Designing a minibinder for a DUF1515 domain-containing protein

Target, a DUF1515 domain-containing protein from Acetobacteraceae (possibly one domain of it): MAESLADLAAKIEEHSAVIATHTGDIADLKNSLDQTQKTLAAMSEKQAEFHGENRARSEHQERTSRESAEKTQSAVKSLADQVSRLGSVRGWVGWAVVTATSAGVATVMSHLAIHP

Starting minibinder: SEELREFMREFIEVLFSDDEERRRRFFKEFDEDMSEEDFELAEALAEIFREAFKNGEDDPLELLVRVLETAREYLSDERFLAYIEQFKFALSQ

Predicted starting complex, target first:
């Protein structure tokens, strides 16, 4: 039996709400990573101010931490884009677990080395 | 590769098994040198998916947020970035 137009409209509205939630979830993850980097940078800066002789080390550490956070944020965005295109949880669930293990990393890397 | 796809099918079947002993045996065979931390992370991630499956949850981005939040708890900043890049590479295969 075909669903009523009201039922279909309700489903469309529900999907729109889910899309808005996705956007918010991605932004939250990005902000969480950004906040961690800012905290580390602030801690490094305060240490340098307290100990004048550590200034050069603090500037290097702050720059390194900022660069790392930027790489991580970019990687998270790219991963989110890949996952959103798959459309199914089962399509990526195994990889999420496998790549958390040292053997899984080695397996993926061996395919990279063979098929550059 | 076809070998990798066949391995992944078996891996997923084991992950969705409700037999913890079977999962632990599979992880040990897969990675003999697996640290307890790696095992704990892999199990924590697997539990996210098992619960999502039980609840009929199929929102990929919401589940990804939970996966990354969990991985962040277990991994250093450097290891977390490496994990994301490996995960991305694996998905591109």
């Amino acid at each position: 039996m075909a669903e009523s137009l009201a039922d279909l409209a309700a489903k469309i509205e529900e999907h729109s709400a889910v899309i808005a939630t996705h956007t918010g979830d991605i932004a939250d993850l990005k902000n969480s990573l950004d906040q961690t980097q800012k905290t580390l940078a602030a801690m490094s800066e305060k240490q340098a101010e307290f100990h004048g002789e550590n200034r050069a080390r603090s500037e290097h550490q702050e720059r390194t931490s900022r660069e790392s956070a930027e790489k991580t944020q970019s990687a998270v965005k790219s991963l989110a884009d890949q996952v959103s295109r798959l459309g199914s949880v089962r399509g990526w669930v195994g990889w999420a677990v496998v790549t958390a293990t040292s053997a899984g990393v080695a397996t993926v890397m061996s395919h990279l080395a063979i098929h550059p | 590769s076809e070998e990798l796809r066949e391995f992944m099918r078996e891996f997923i079947e084991v992950l969705f098994s409700d037999d913890e002993e079977r999962r632990r045996r599979f992880f040990k065979e897969f990675d003999e040198d697996m640290s307890e931390e790696d095992f704990e992370l892999a199990e924590a991630l697997a539990e996210i998916f098992r619960e999502a499956f039980k609840n009929g949850e199929d929102d990929p981005l919401e589940l990804l947020v939970r996966v990354l939040e969990t991985a962040r708890e277990y991994l250093s900043d450097e290891r977390f970035l490496a994990y994301i890049e490996q995960f991305k590479f694996a998905l591109s295969q």

Every structure and change in binding described here is predicted, not measured.

1. Q: The binder's Leu64 rests against target Leu79, Ala80, Val83 and Trp92, while its Lys88 lies along target Ala75 and Leu79 and hydrogen-bonds to Ser78 and Gln82. Would L64V/K88M hurt how this binder sticks? A: Yes, it is predicted to hurt badly, so the starting design stays. No reliable binding position emerges. Valine has less reach and methionine cannot replace lysine's side-chain hydrogen bond, so either mutation could be responsible.

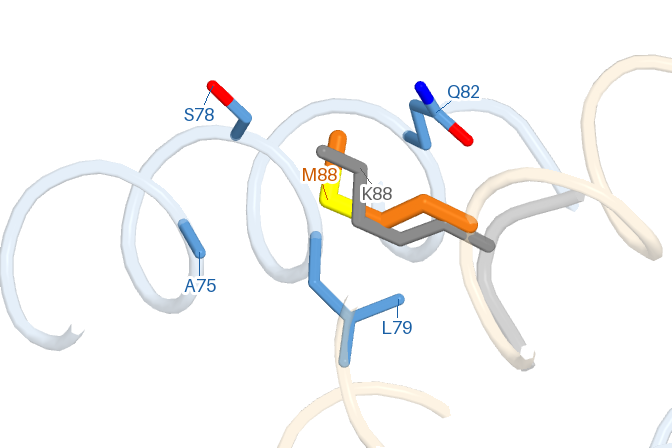
K88M near target Ala75, Ser78, Leu79 and Gln82, with the old side chain gray, the new one orange and target residues blue. Throughout, dashed lines are the polar contacts of just the one model drawn; the description keeps to bonds found in a majority of the models.

2. Q: The binder's Glu62 has no lasting contact, and its Ser92 only grazes target Gln82. What verdict describes the predicted binding consequence of E62V/S92N? A: None. The variant fares about the same and is not kept. Val62 and Asn92 remain just as peripheral, which probably explains the tolerance, although binder Lys88 loses its backbone hydrogen bond to target Gln82.

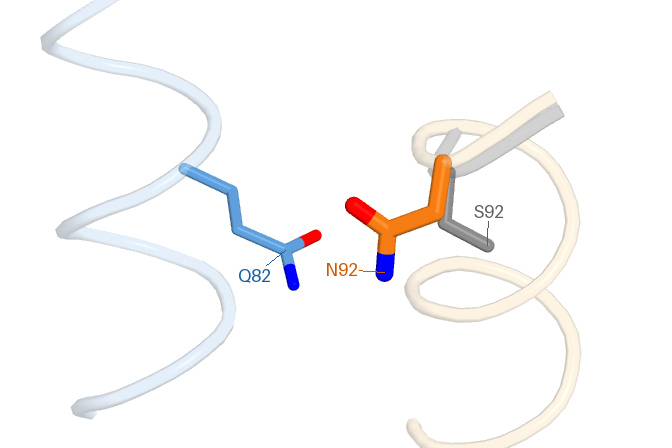
S92N beside target Gln82.

3. Q: The binder's Leu45 touches target Val97, and its Leu81 meets target Lys71 and Thr72. If L45P/L81K were the only difference from the starting design, would binding remain the same? A: No, it is predicted to fall sharply, leaving the complex uncertain. Proline may disrupt the binder's third helix, and the new lysine may repel target Lys71.

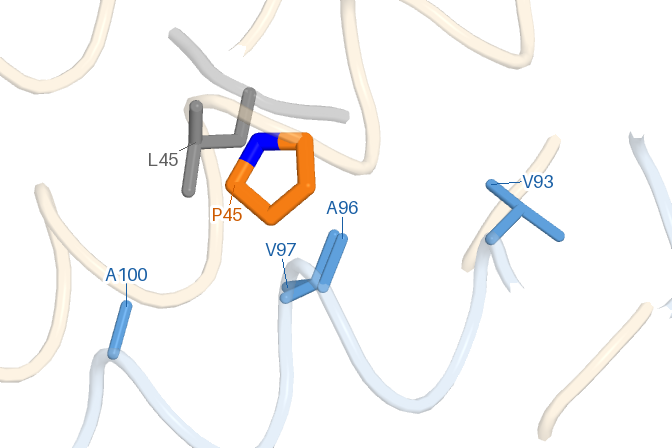
L45P, overlaid on the earlier design's pose, with target Val93, Ala96, Val97 and Ala100.

4. Q: The binder's Phe30 sits against target Ala103 and Gly104, and its Gln86 against target Thr99 and Val105. Is the effect of F30V/Q86R on affinity positive, negative, or null? A: Positive, by prediction, and this becomes the best design so far. Val30 still touches target Gly104, and its backbone hydrogen-bonds to target Thr107. Arg86 hydrogen-bonds to the backbone of target Thr99. Arginine's length and multiple donors plausibly suit the end of this target helix, but neither mutation is tested alone.

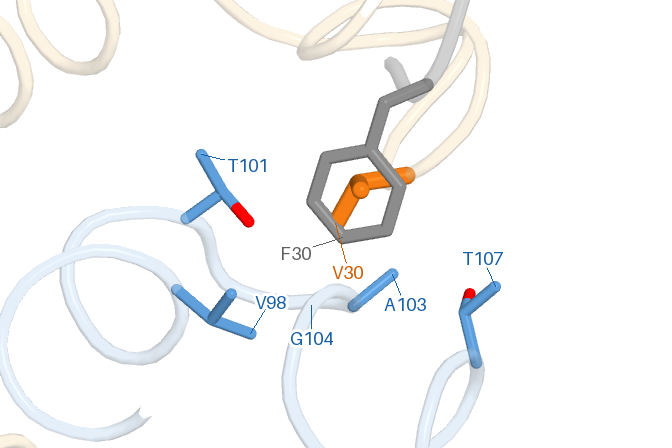
F30V with target Val98, Thr101, Ala103, Gly104 and Thr107.

5. Q: The binder's Asp38 contacts target Thr101, and its Arg86 bonds to the backbone of target Thr99. Would D38S/R86T hurt binding? A: Yes, it is predicted to hurt. Thr86 still touches target Thr99 but lacks the hydrogen bond, and Ser38 merely brushes target Ala100. Both replacements may be too short to do their predecessors' work.

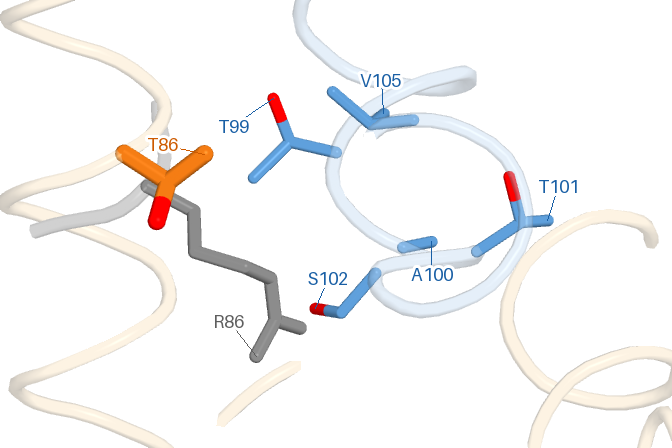
R86T with target Thr99, Ala100, Thr101, Ser102 and Val105.

6. Q: The binder's Phe87 nestles among target Leu79, Trp92, Trp95, Ala96 and Thr99. Its Val30 meets target Gly104 and Thr107, while its Asp59 and Glu85 skim target Val89 and Ala75, respectively. What is the predicted consequence of V30S/D59S/E85D/F87E? A: Decline, and a large one. Glu87 hydrogen-bonds to target Trp92 but loses Trp95 and Thr99, and the other new residues make little or no contact. Burying a charge among hydrophobic side chains is a likely cost.

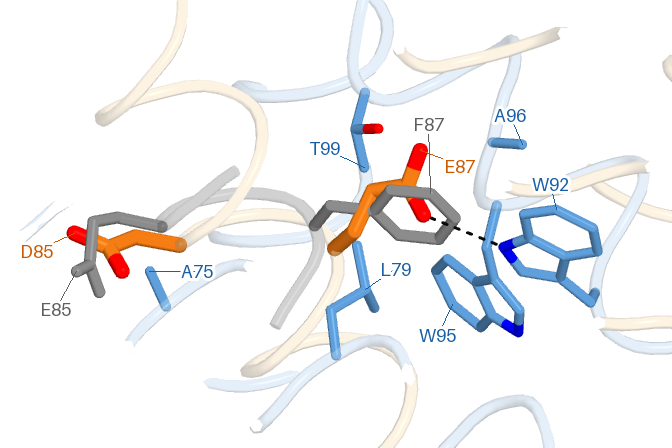
F87E/E85D with target Ala75, Leu79, Trp92, Trp95, Ala96 and Thr99.

7. Q: The binder's Ala46 just reaches target Val97, and its Leu91 fits against target Gln82, Leu86, Trp92 and Trp95. With A46E/L91Q as the only change, would binding stay the same? A: No, a steep decrease is expected, with no dependable model of the complex. Both mutations bring polar groups to largely nonpolar surfaces, which probably cannot repay the cost of shedding water.

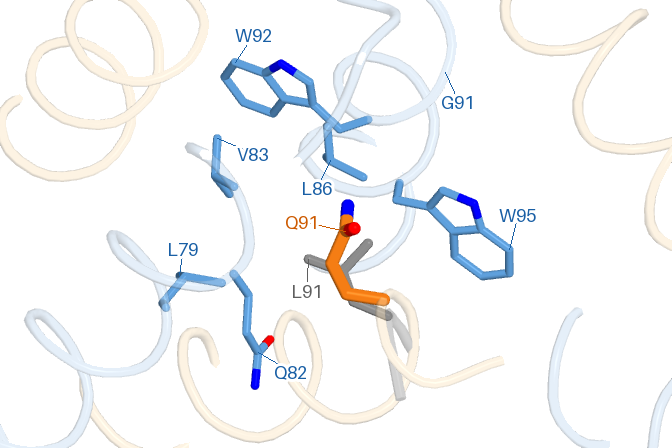
L91Q amid target residues including Gln82, Leu86, Trp92 and Trp95.

8. Q: Binder Leu4 touches target Leu112, binder Met34 touches target Thr101, and binder Pro60 meets target Ser88 and Val89. Binder Tyr83 lies against target Thr99 and Ala100 and hydrogen-bonds to the Ala96 backbone. Is the effect of L4R/M34L/P60D/Y83F on affinity positive, negative, or null? A: Strongly negative, by prediction. The new contacts are uncertain, but removing tyrosine's hydroxyl or placing charges near nonpolar target residues could each contribute.

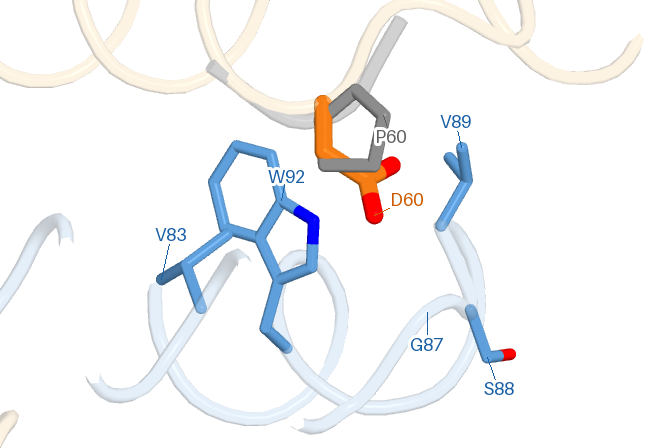
P60D with target Val83, Gly87, Ser88, Val89 and Trp92.

9. Q: The binder's Arg9 makes no persistent contact, and its Pro60, in the fourth helix, leans on target Ser88 and Val89. Would R9E/P60N weaken binding? A: No, it is actually predicted to help, and both mutations carry forward. Asn60 hydrogen-bonds to target Trp92 and to the backbones of target Val83, Leu86 and Val89, while Glu9 stays unengaged. An amide can both donate and accept hydrogen bonds, which may suit this turn better than the aspartate tried earlier. A contribution from Glu9 cannot be excluded.

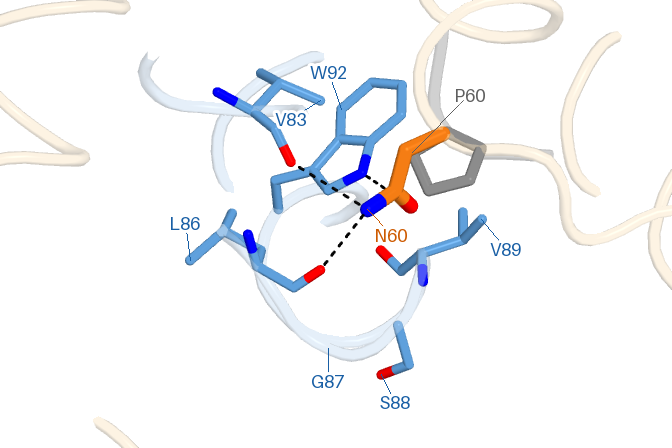
P60N with target Val83, Leu86, Gly87, Ser88, Val89 and Trp92.

10. Q: The binder's Asp38, Leu41 and Phe89 touch target Thr101, Ala100 and Val105, respectively, and its Phe53 meets target Val89 and Arg90. Which word sums up the predicted effect of D38W/L41W/F53V/F89L? A: Decline. It is severe, and the binder cannot be placed reliably. Two tryptophans may crowd a close-fitting surface, while the smaller residues at binder positions 53 and 89 may leave gaps.

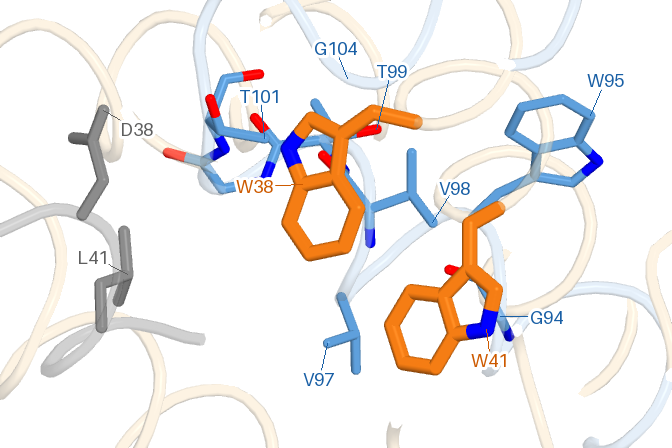
L41W/D38W, overlaid on the earlier design's pose, with target residues including Val97, Ala100 and Thr101.

11. Q: Binder Phe27 touches target Val97, and binder Phe49 spans target Val89, Trp92, Val93, Ala96 and Val97. Binder Phe87 and Leu91 both press against target Trp92 and Trp95. Would F27Y/F49M/F87V/L91T leave binding unchanged from the best design so far? A: No, predicted binding drops greatly, and no trustworthy arrangement appears. Valine and threonine are short and less favorable in helices, so they may underfill the site or loosen the binder's fifth helix.

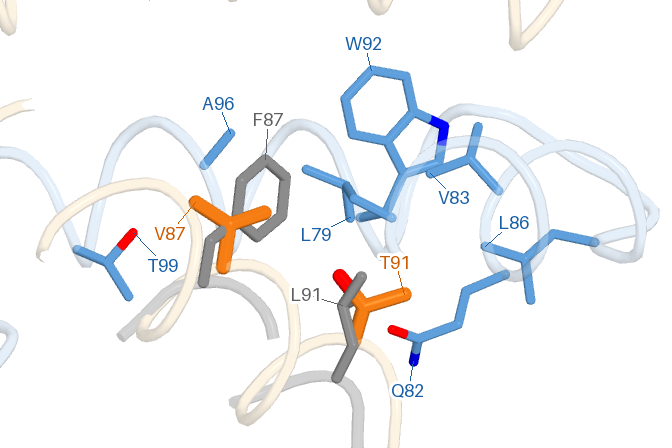
L91T/F87V with target residues including Leu79, Gln82, Trp92 and Ala96.

12. Q: The binder's Phe49 and Phe87 share contacts with target Trp92 and Ala96, its Phe89 touches target Val105, and its Glu85 grazes target Ala75. Is F49Y/E85G/F87Y/F89Y positive, negative, or null for affinity? A: Negative, with a large predicted loss and an unresolved interface. The added hydroxyls may lack partners in these nonpolar surroundings, and glycine may destabilize the helix.

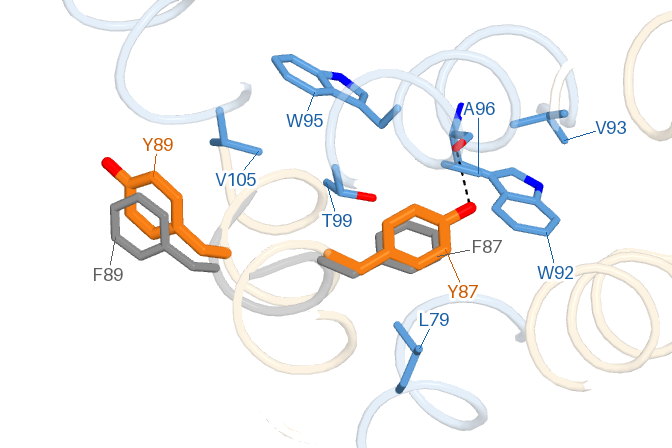
F87Y/F89Y with target residues including Leu79, Trp92, Trp95 and Val105.

13. Q: The binder's Met8 covers target Gly94 and Trp95, and its Asp38 touches target Thr101. Would M8N/D38N hurt the binder's grip? A: Yes, it is expected to hurt a great deal. There are no reliable new contacts to inspect. Asparagine probably covers the target helix less well than methionine, though losing the aspartate may matter too.

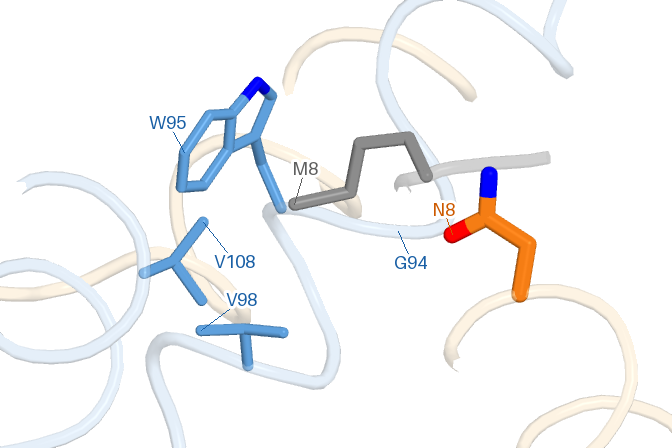
M8N, overlaid on the earlier design's pose, with target Gly94, Trp95, Val98 and Val108.

14. Q: On the binder's third helix, Asp38 meets target Thr101, and binder Phe53 meets target Val89 and Arg90. What is predicted for binding with D38N/F53L? A: Decline, a steep one, with the binder's position left in doubt. Leucine offers less surface than phenylalanine, but D38N, shared with the previous variant, is also a suspect.

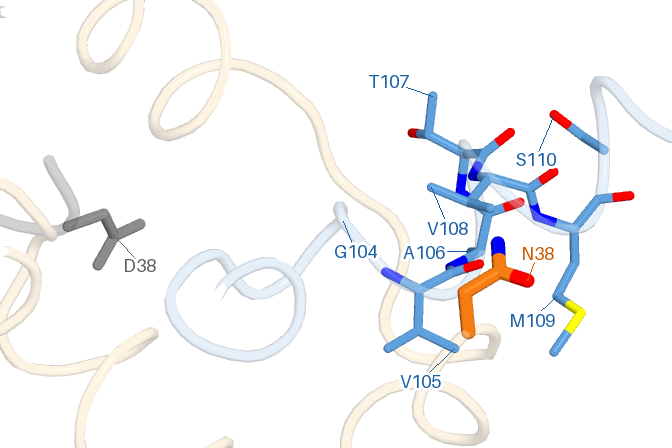
D38N, overlaid on the earlier design's pose, with target Gly104 through Ser110.

15. Q: The binder's loop residue Met34 and its helical Asp38 both contact target Thr101. If M34V/D38N were the only difference, would binding hold steady? A: No, it is predicted to fall markedly, again without a credible complex. Every variant replacing Asp38 has fared worse, suggesting that its carboxylate matters. Each also carries other mutations, however, and the contact with target Thr101 does not explain such sensitivity.

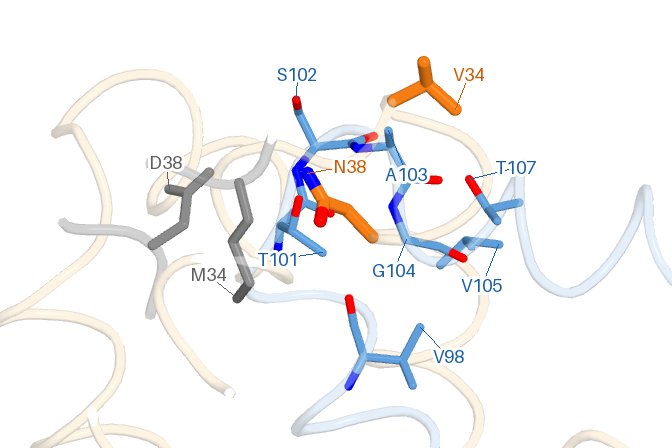
D38N/M34V, overlaid on the earlier design's pose, with target residues including Thr101, Ser102 and Ala103.

16. Q: The binder's Glu85 hardly reaches target Ala75, whereas its Phe87 sits among target Leu79, Trp92, Trp95 and Ala96. Is the effect of E85F/F87Y positive, negative, or null? A: Negative, and heavily so for predicted affinity. The binding geometry is unclear. Both variants containing F87Y do poorly, consistent with a pocket that disfavors a hydroxyl, although a phenylalanine at the interface's edge may bring its own cost.

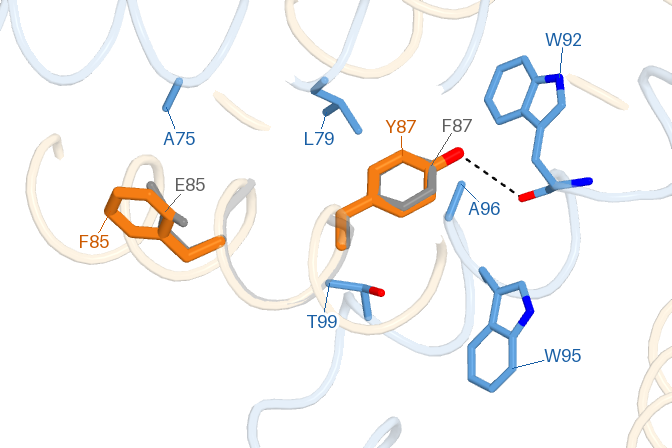
F87Y/E85F with target Ala75, Leu79, Trp92, Trp95, Ala96 and Thr99.

17. Q: Binder Asp18 has no regular target partner, binder Asp31 hydrogen-bonds to target Thr101, and binder Leu63 touches target Val89 and Trp92. Binder Phe87 fills the pocket of target Leu79, Trp92, Trp95 and Ala96. Would D18G/D31N/L63V/F87L hurt binding? A: No, it is predicted to help, making this the best design so far. Asn31 bonds to the backbones of target Thr101 and Ser102 and touches Ala103 and Thr107. Val63 keeps both partners, Leu87 keeps all but target Trp92, and Gly18 remains uninvolved. Binder Asp38 gains a hydrogen bond to target Ser102, while binder Val30 loses its contacts with target Gly104 and Thr107. Better hydrogen bonding with the pocket kept nonpolar is a plausible reason, but no single mutation can take the credit.

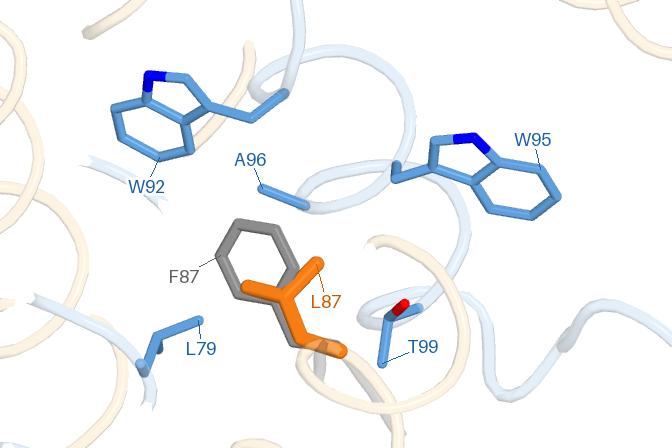
F87L with target Leu79, Trp92, Trp95, Ala96 and Thr99.

18. Q: The binder's Leu87, Ala90 and Leu91 all contact target Trp95, and its Leu45 lightly brushes target Ala96, Val97 and Ala100. What verdict captures the predicted result of L45K/L87A/A90T/L91S? A: Decline. The loss is large, and no convincing complex forms. Shrinking the leucines at binder positions 87 and 91 probably strips cover from the target's tryptophans, while lysine brings charge near a nonpolar patch.

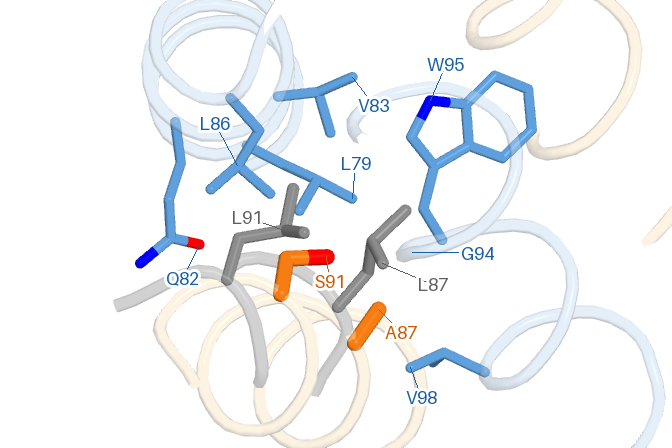
L91S/L87A with target residues including Leu79, Gln82, Leu86 and Trp95.

19. Q: The binder's Leu64 contacts target Leu79, Ala80, Val83 and Trp92, and its Leu91 contacts target Trp92 and Trp95. If L64Y/L91F were the only difference from the best design so far, would binding remain the same? A: No, it is predicted to decrease. Tyr64 adds a hydrogen bond to the backbone of target Val76, and Phe91 additionally reaches target Leu79, Gln82 and Leu86. However, binder Asn60 loses its bond to target Leu86, and binder Leu4 and Asp58 also lose contacts. The larger rings may shift the fit elsewhere, so new contacts need not mean better predicted binding.

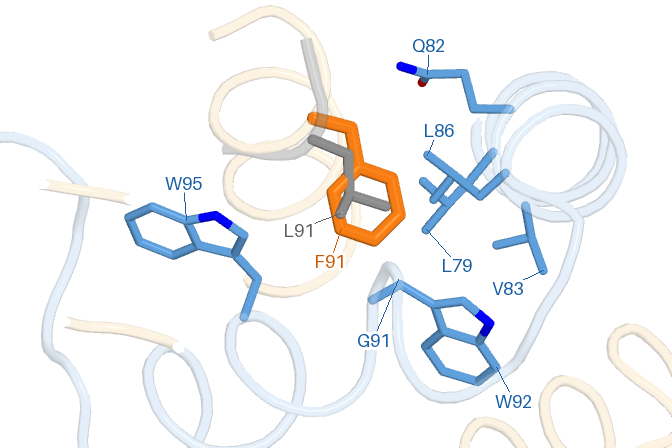
L91F with target residues including Leu79, Gln82, Leu86, Trp92 and Trp95.

The best design overall is variant 17, which carries R9E/D18G/F30V/D31N/P60N/L63V/Q86R/F87L. It has a confidently modelled interface and is predicted to bind far better than the starting design.

Final sequence: SEELREFMEEFIEVLFSGDEERRRRFFKEVNEDMSEEDFELAEALAEIFREAFKNGEDDNLEVLVRVLETAREYLSDERFLAYIERLKFALSQ

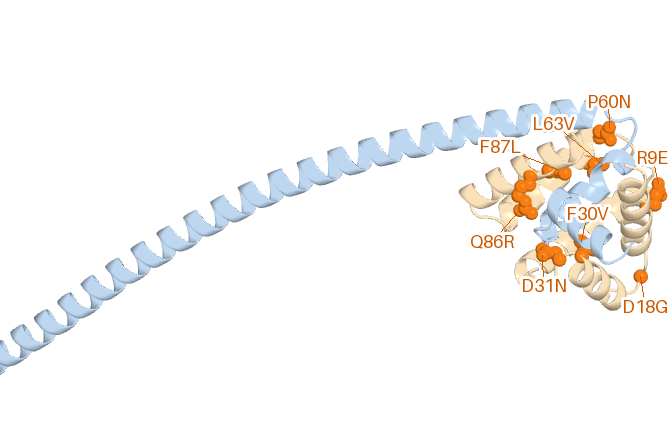
The whole final complex, with the target pale blue, the binder pale orange and side chains that differ from the start as orange spheres.

The predictions favor a hydrophobic center around target Leu79, Trp92 and Trp95, supplied by binder Val63, Leu64, Leu87, Ala90 and Leu91. Binder position 87 accommodates leucine or phenylalanine, while leucine fares best among the residues tried at 64 and 91. Binder Met8, Phe49 and Phe53 extend this nonpolar cover along the target helix that begins at Val89.

Around that center, the predictions favor side chains that hydrogen-bond to the target's backbone. Binder Asn60 serves the turn from target Val83 to Val89, binder Tyr83 reaches target Ala96, and binder Asn31 and Arg86 engage the stretch from target Thr99 to Ala103. Binder Asp38, beside target Thr101 and Ser102, also appears worth keeping.

Because the mutations come in groups, these preferences remain inferences. With that caution, the predictions favor avoiding polar or very small residues at binder positions 87 and 91, paired bulky rings at 38 and 41 or at 64 and 91, and proline or glycine in the middle of the contacting helices.